# Designing a minibinder against a phage baseplate plug protein

The target is a phage baseplate plug family protein from Telmatospirillum sp. J64-1.

Target sequence: MSFYDIPLSGLPESFTIRLGGQDYRLTLRWCDAPEGGWLLDLAEAEGATLAAGLPLLPGVDLLAGHAHLGVGGKLWCHSPGGLPPGPGDLGTSAQLIFETDDEEDMP

Starting binder: ESLLEILNRYIKEGRLEEALSMVSDPRLRIFIERMISLKEKNEGEPFPINFSLKEDEDGEIFIEKEPILRPKSN

The two are predicted to dock like this:
């Protein structure tokens, strides 16, 4: 079992990342609404959306309920006090962590 | 040369204050001010940027950054 920090800029961003031996596109968006916060979109590297609007909630696997996508691991948000990250928290006080049973680059 | 292209050049050169001085759009100003704040929080390191500012279909500003093909373990 291995844990990998996903580097984040702290700003709304999009990038390709290899998770569980497969390439995906992650997009981090800020929803400026009362029930808003940081949202994660997951897509295939080629652009096809797999899941959208996943809230960054600490303490839960963000991919729970999406096991059919076969990402090959769990995705966690760590944030101070167990609270959803605020607008300035990503990449500083809050982190995205990928948990997998495989070594990086292993099938 | 578009405004976003000019801003991207200034930001990659670490000239965030100059980039801010060029912009009146509140969304872009807030975005650049946040970049300045994050850079100050990371004292001693420039904001590590191989990225481009982009605009999505809804007009929202975001960063496109380099692929992360080998995440590092701690």
């Amino acid at each position: 079992m291995s844990f990998y920090d996903i580097p984040l800029s702290g700003l709304p961003e999009s990038f390709t990342i290899r998770l569980g031996g497969q390439d995906y596109r992650l997009t981090l968006r800020w929803c400026d609404a009362p029930e808003g916060g940081w949202l994660l979109d997951l897509a295939e590297a080629e652009g096809a959306t797999l899941a959208a609007g996943l809230p960054l909630l600490p303490g839960v696997d963000l991919l729970a309920g999406h096991a059919h996508l076969g990402v090959g691991g769990k995705l966690w948000c760590h944030s101070p006090g167990g609270l959803p990250p605020g607008p300035g928290d990503l990449g500083t006080s809050a982190q995205l962590i990928f948990e997998t049973d495989d070594e990086e680059d292993m099938p | 040369e578009s405004l976003l292209e000019i801003l991207n050049r200034y930001i990659k050169e670490g000239r965030l204050e100059e980039a801010l001085s060029m912009v009146s759009d509140p969304r872009l100003r807030i975005f650049i001010e946040r970049m300045i704040s994050l850079k100050e929080k990371n004292e001693g390191e420039p904001f590590p940027i191989n990225f481009s500012l982009k605009e999505d279909e809804d007009g929202e500003i975001f960063i496109e950054k380099e692929p992360i093909l080998r995440p590092k373990s701690n």

All structures and binding changes here are computed predictions, not measurements.

## The binder's second strand and its surroundings

Problem 1. If P48I/P67A were made in the starting binder, would predicted binding suffer?

Solution. No, it is predicted to improve. Loop residue P48 has no steady target contact, whereas I48 packs against target P7. In the second strand, P67 rests on target T16; A67 hydrogen-bonds to its backbone and touches target P7 and F15. Alanine has the backbone NH that proline lacks, which plausibly improves strand pairing. The pose also shifts, and neither substitution is tested alone. This mutant becomes the running best.

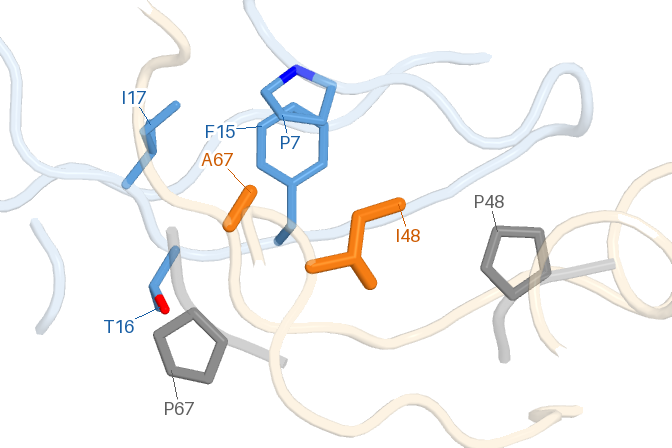
P67A and P48I near target P7, F15, T16 and I17, with old side chains gray, new ones orange and target residues blue. The close-ups each come from a single predicted structure, whose polar contacts are dashed; the description keeps to bonds found in a majority of the models.

Problem 2. Should I expect L28V/F31I to leave binding intact, or change it?

Solution. Leave it about intact, by prediction. In the third helix, V28 loses leucine's contact with target L11, and I31 only grazes L11 where F31 lay against target S9. Binder R34 and L38 pick up nearby contacts, perhaps compensating for the smaller side chains. The running best stays.

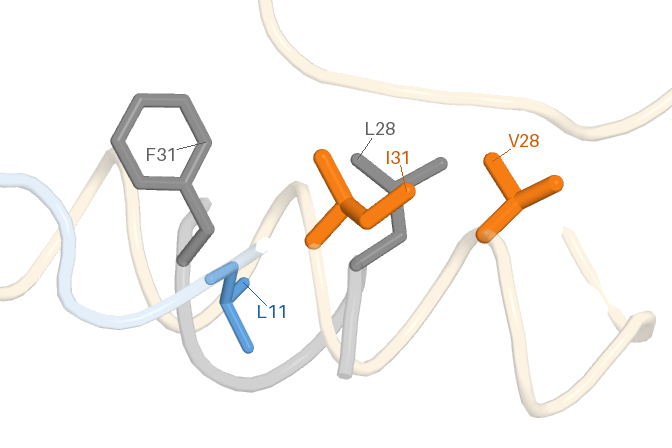
F31I and L28V near target L11, with the old binder laid onto the new pose.

Problem 3. Is E64S/I68F a gain-of-affinity pair of substitutions?

Solution. No, predicted affinity falls sharply. Strand residue E64 forms a salt bridge with target R25, which short, neutral serine cannot replace. In the following loop, F68 skims the target much as isoleucine does, so the lost charge pair is the likelier cause.

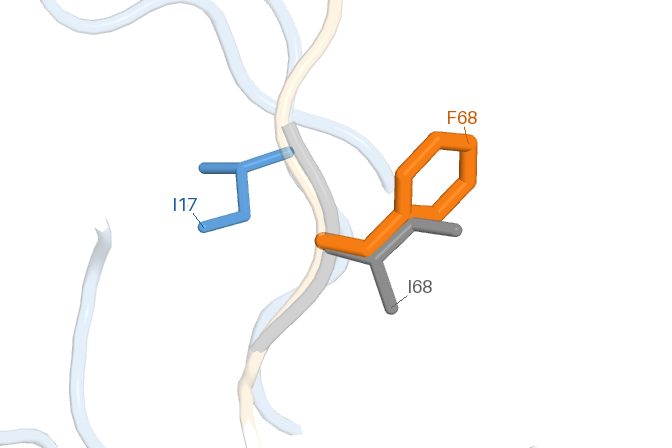
I68F beside target I17.

Problem 4. Would L28I/A67E be a gain or a loss for binding?

Solution. A large predicted loss, and the binder cannot be placed reliably. L28 had touched target L11, and A67 target P7 and F15. A charged glutamate may suit that nonpolar spot poorly, though L28I could contribute.

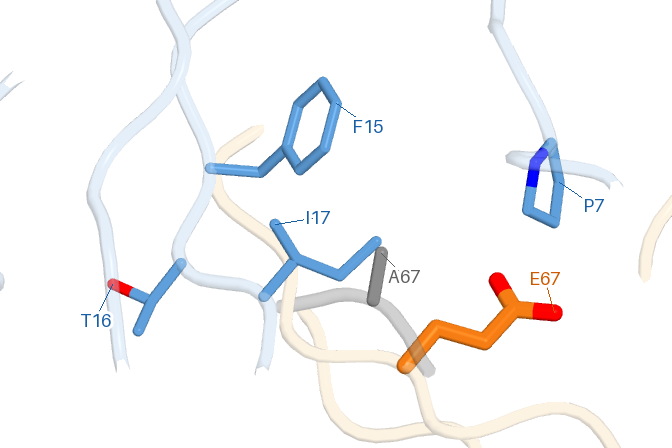
A67E with target P7, F15, T16 and I17.

## The C-terminal loop and the strand leading into it

Problem 5. If L69Y/R70L were the only difference from the running best, would binding remain the same?

Solution. No, it is predicted to drop steeply, leaving the pose uncertain. Loop residue L69 nestles among target Y4, I17, L19 and F98, while R70 meets target D5 through both a backbone hydrogen bond and a salt bridge. Tyrosine may crowd the hydrophobic patch, and leucine cannot pair with a charge.

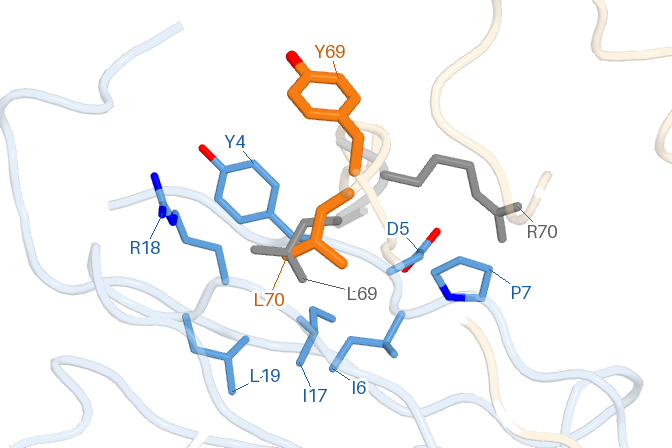
R70L and L69Y with target Y4, D5, I6, P7, I17, R18 and L19.

Problem 6. What is the expected binding outcome of E64K/I68A?

Solution. Probably much diminished binding. K64 puts a positive charge beside target R25, turning attraction into likely repulsion. A68 remains as marginal a contact as isoleucine, so suspicion again falls on position 64.

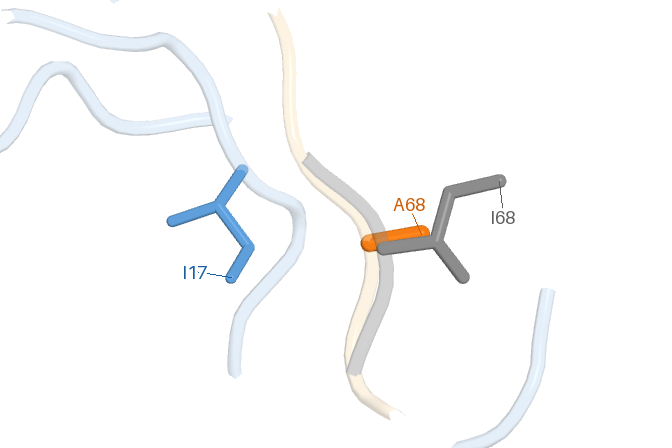
I68A beside target I17.

Problem 7. If F31L/E66Y were made, would binding suffer?

Solution. Yes, severely in the prediction, which finds no dependable pose. Helix residue F31 had rested on target S9, and strand residue E66 only brushed target F15 and T16. These modest contacts do not explain the loss, especially as an earlier mutant tolerated isoleucine at 31.

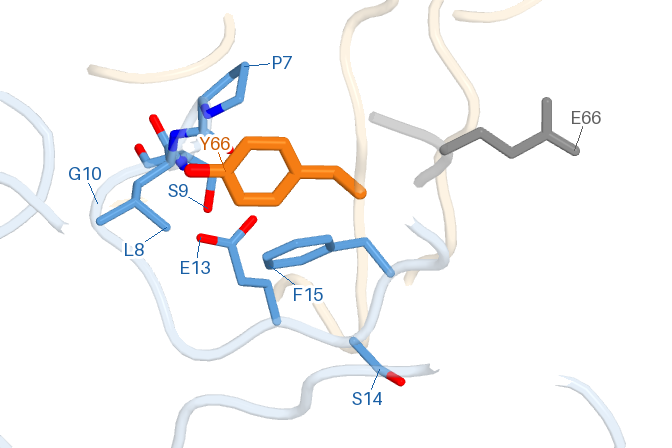
E66Y near target P7 to G10 and E13 to F15, with the mutant laid onto the earlier design's pose.

Problem 8. Should I expect E45R/I68R to leave binding intact, or change it?

Solution. Change it, for the better, according to the prediction. Loop position 45 has no steady target contact before or after, and R68 only skims target D5, P7 and I17, so direct contacts do not explain the gain. Added positive charge might suit this acidic target. The third helix also resettles, bringing binder I30 onto target L11, F31 onto target P12 and R34 onto target S9. Both substitutions join the running best.

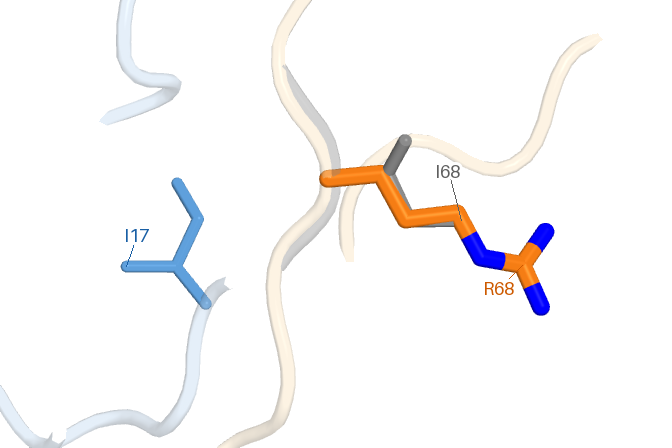
I68R beside target I17.

Problem 9. Is A67D/K72Y a gain-of-affinity pair?

Solution. No, it greatly reduces predicted affinity, and no trustworthy pose emerges. Aspartate brings charge to the spot where A67 meets target F15. Near the binder's tail, K72 had lain along target F3, Y4, D5 and I97, and a rigid ring may fit there less well than a flexible chain. Either could be responsible.

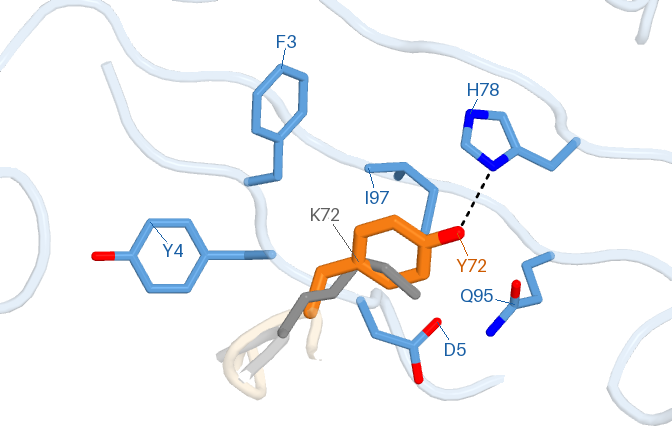
K72Y with target F3, Y4, D5, H78, Q95 and I97.

Problem 10. Would E66A/K72V be a gain or a loss for binding?

Solution. A heavy predicted loss. A66 grazes target F15 and T16 just as glutamate does. V72 keeps the backbone hydrogen bond to target F3 but no longer reaches target I97, and it removes a positive charge near target D5. Lysine's length and charge may both matter, although the third helix also loses contacts.

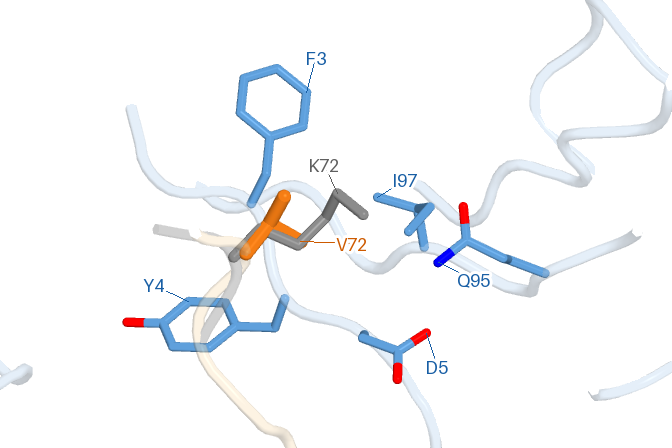
K72V with target F3, Y4, D5, Q95 and I97.

## Along the paired strands

Problem 11. If F62Y/A67V were the only difference from the running best, would binding remain the same?

Solution. No, it is expected to decrease greatly. Strand residue Y62 covers target P12, E13 and S14 as phenylalanine does. V67 keeps its backbone bond to target T16 and adds contacts with target P7 and I17. However, binder K65 loses its hydrogen bond to target S9, and L69 leaves target L19. Extra bulk at 67 may displace its neighbors, though the hydroxyl at 62 could share the blame.

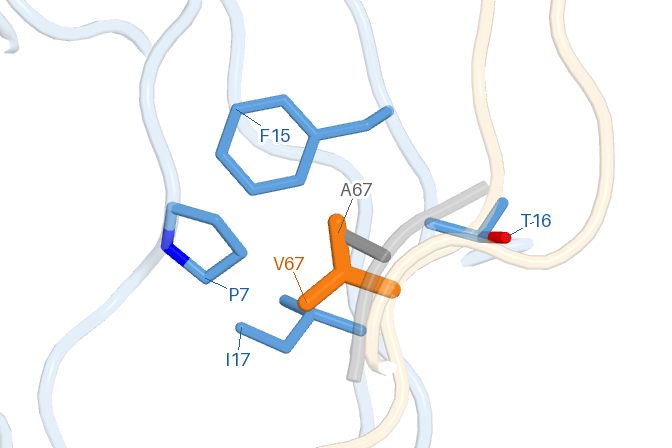
A67V with target P7, F15, T16 and I17.

Problem 12. What is the expected binding outcome of E64T/A67L?

Solution. Probably far weaker binding. T64 gives up the salt bridge to target R25. L67 still touches target F15 but loses the backbone bond to target T16, suggesting that leucine pries the strands apart.

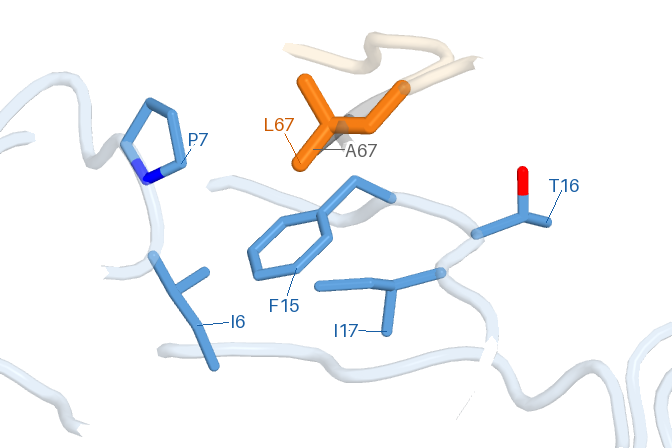
A67L with target I6, P7, F15, T16 and I17.

Problem 13. If A67M/K72I were made, would binding suffer?

Solution. Yes, the predicted damage is large. M67 reaches target I6, P7 and F15 but loses the backbone bond to target T16, while binder F47 and I48 come off target P7. I72 preserves lysine's contacts without its charge. Added hydrophobic surface seems a poor trade for close strand pairing.

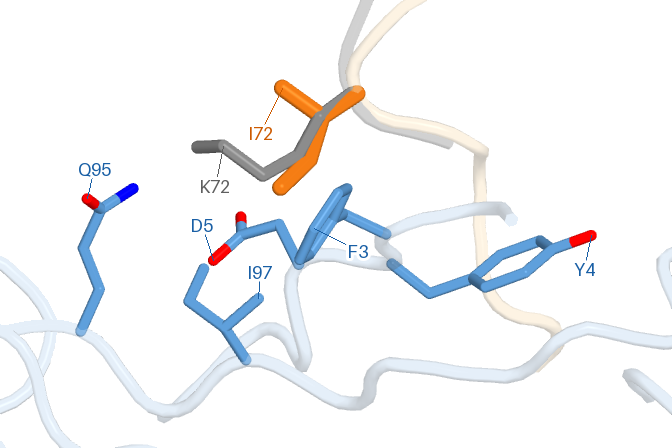
K72I with target F3, Y4, D5, Q95 and I97.

Problem 14. Should I expect E64G/A67S to leave binding intact, or change it?

Solution. Change it, much for the worse, in a prediction with no reliable pose. Glycine cannot bridge to target R25 and tends to loosen strands. Serine is small but brings a polar group toward target F15; its own effect cannot be separated from the loss of E64.

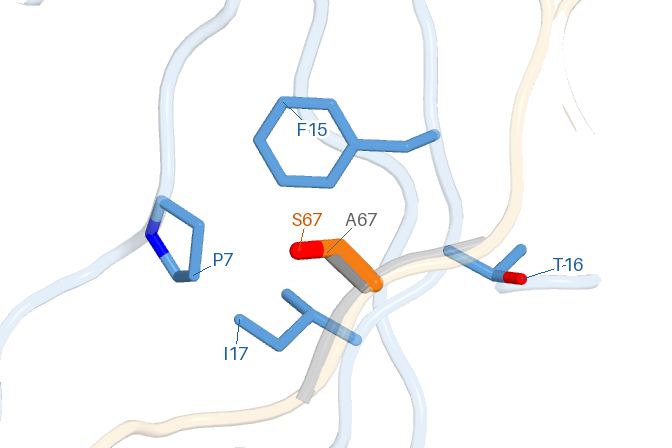
A67S with target P7, F15, T16 and I17.

Problem 15. Is F31W/A67V a gain-of-affinity pair?

Solution. No, predicted affinity is far lower and the placement is uncertain. F31 had fitted against target L11 and P12, where tryptophan may be too large. Valine at 67 now appears in two poor mutants, which suggests crowding there without proving it.

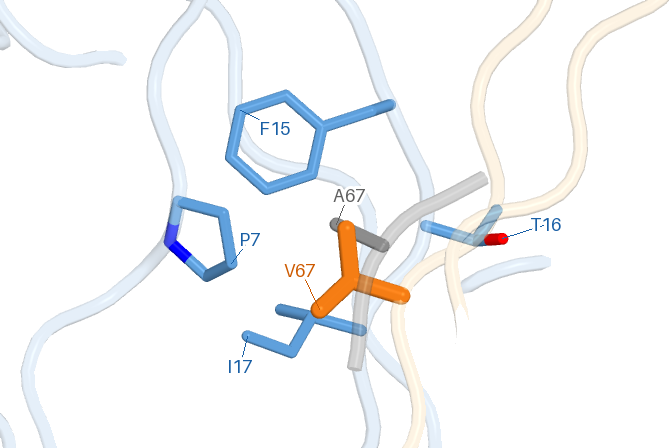
A67V near target P7, F15, T16 and I17.

## The strand beside target P12 to F15

Problem 16. Would F62I/E64L be a gain or a loss for binding?

Solution. A large predicted loss. F62 spans target P12, E13 and S14, but I62 reaches only P12. L64 merely brushes target S14 and cannot pair with target R25. The mutant sacrifices both a broad ring contact and a salt bridge.

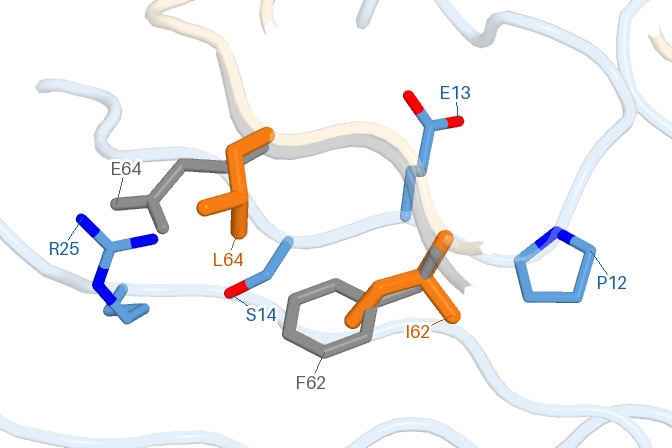
F62I and E64L with target P12, E13, S14 and R25.

Problem 17. If F62Y/I63V were the only difference from the running best, would binding remain the same?

Solution. No, it is predicted to fall markedly. Y62 keeps the ring's contacts, and V63 keeps the backbone bonds to target P12 and S14 while adding a contact with target S9. These local contacts do not explain the loss. The third helix does shift, with binder I30 leaving target L11 and F31 leaving target P12, so these strand residues may help position it.

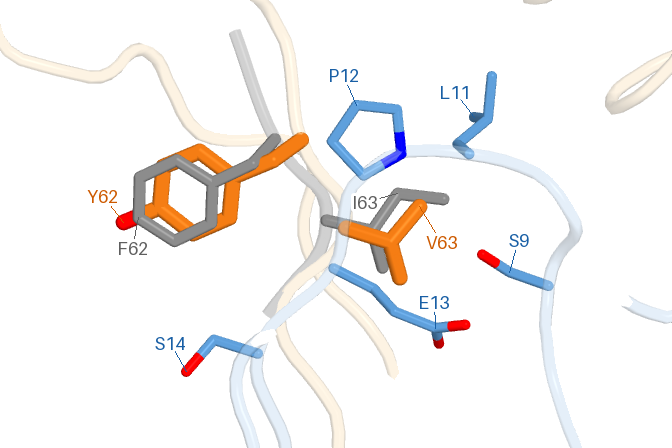
I63V and F62Y with target S9, L11, P12, E13 and S14.

Problem 18. What is the expected binding outcome of K65D/R68Q?

Solution. Probably much diminished binding. Strand residue K65 hydrogen-bonds to target S9 and the P7 backbone, forms a salt bridge with target E13, lies on target F15 and pairs with the backbone of target S14 and T16. D65 retains only the S14 bond, and binder E64 loses its bridge to target R25. Aspartate is probably too short and repelled by target E13. Q68 remains peripheral, though it too removes a positive charge.

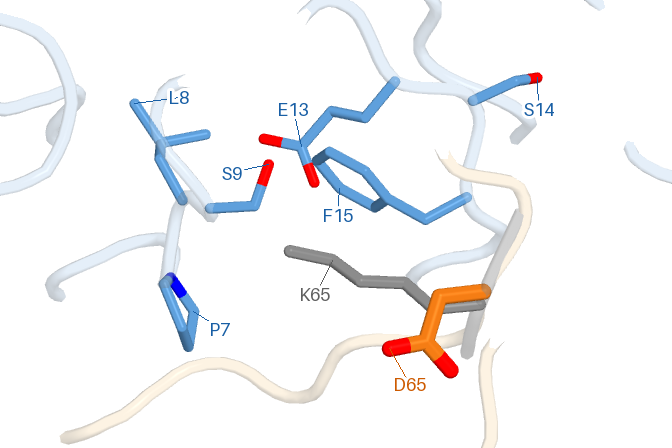
K65D with target P7, L8, S9, E13, S14 and F15.

Problem 19. If E18D/K65Y were made, would binding suffer?

Solution. No, it is predicted to improve. Position 18, in the second helix, has no steady target contact either way. Y65 keeps the backbone bonds to target S14 and T16, lays its ring against target E13 and F15, and hydrogen-bonds to E13 and the backbone of target P7 and S9. Binder A67 gains contacts with target P7 and I17, and K72 forms a salt bridge with target D5. Tyrosine is the likelier source of the gain, suggesting that reach and hydrogen bonding matter more here than positive charge. This mutant becomes the running best.

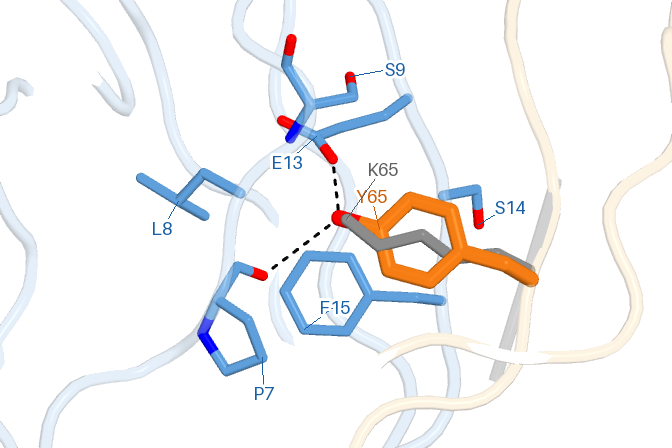
K65Y with target P7, L8, S9, E13, S14 and F15.

## What the target wants

The best design overall carries E18D/E45R/P48I/K65Y/P67A/I68R. It is predicted to bind far better than the starting binder, with a confidently modelled interface.

Final binder: ESLLEILNRYIKEGRLEDALSMVSDPRLRIFIERMISLKEKNEGRPFIINFSLKEDEDGEIFIEYEARLRPKSN

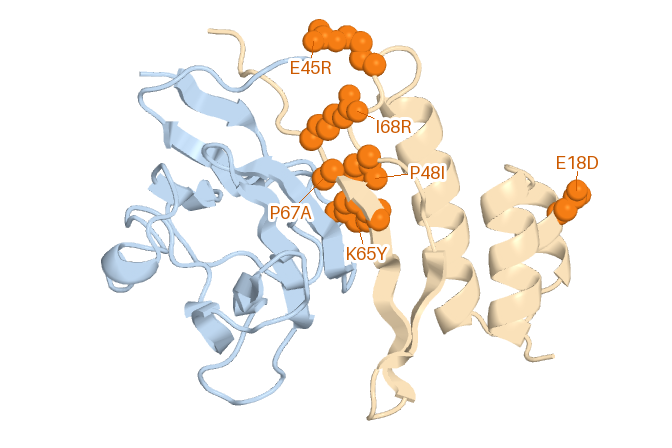
The whole final complex, with the target pale blue, the binder pale orange and side chains that differ from the start as orange spheres.

Because substitutions came in pairs, single-position preferences are inferences. The predictions favor a binder strand paired with the backbone of target P12 to T16. Along it, they favor phenylalanine at 62, isoleucine at 63 against target L11, glutamate at 64 facing target R25, tyrosine at 65 for packing and hydrogen bonds, and a small alanine at 67 with its backbone NH free.

Beyond the strand, they favor L69 in the hydrophobic patch around target Y4, I17, L19 and F98, with long, positive R70 and K72 flanking target D5. Hydrophobic binder residues F47 and I48 cover target P7, while binder I30, F31, R34 and L38 rest on target S9, L11 and P12. Arginines at binder positions 45 and 68 accompany a predicted gain despite little direct contact.

The predictions argue against losing the negative charge at 64, placing aspartate at 65, putting proline or a bulky or charged residue at 67, and exchanging the lysine at 72 or arginine at 70 for hydrophobic residues. Even conservative changes at 62 and 63 appear risky, and extra contacts do not seem to repay a disturbed strand pairing.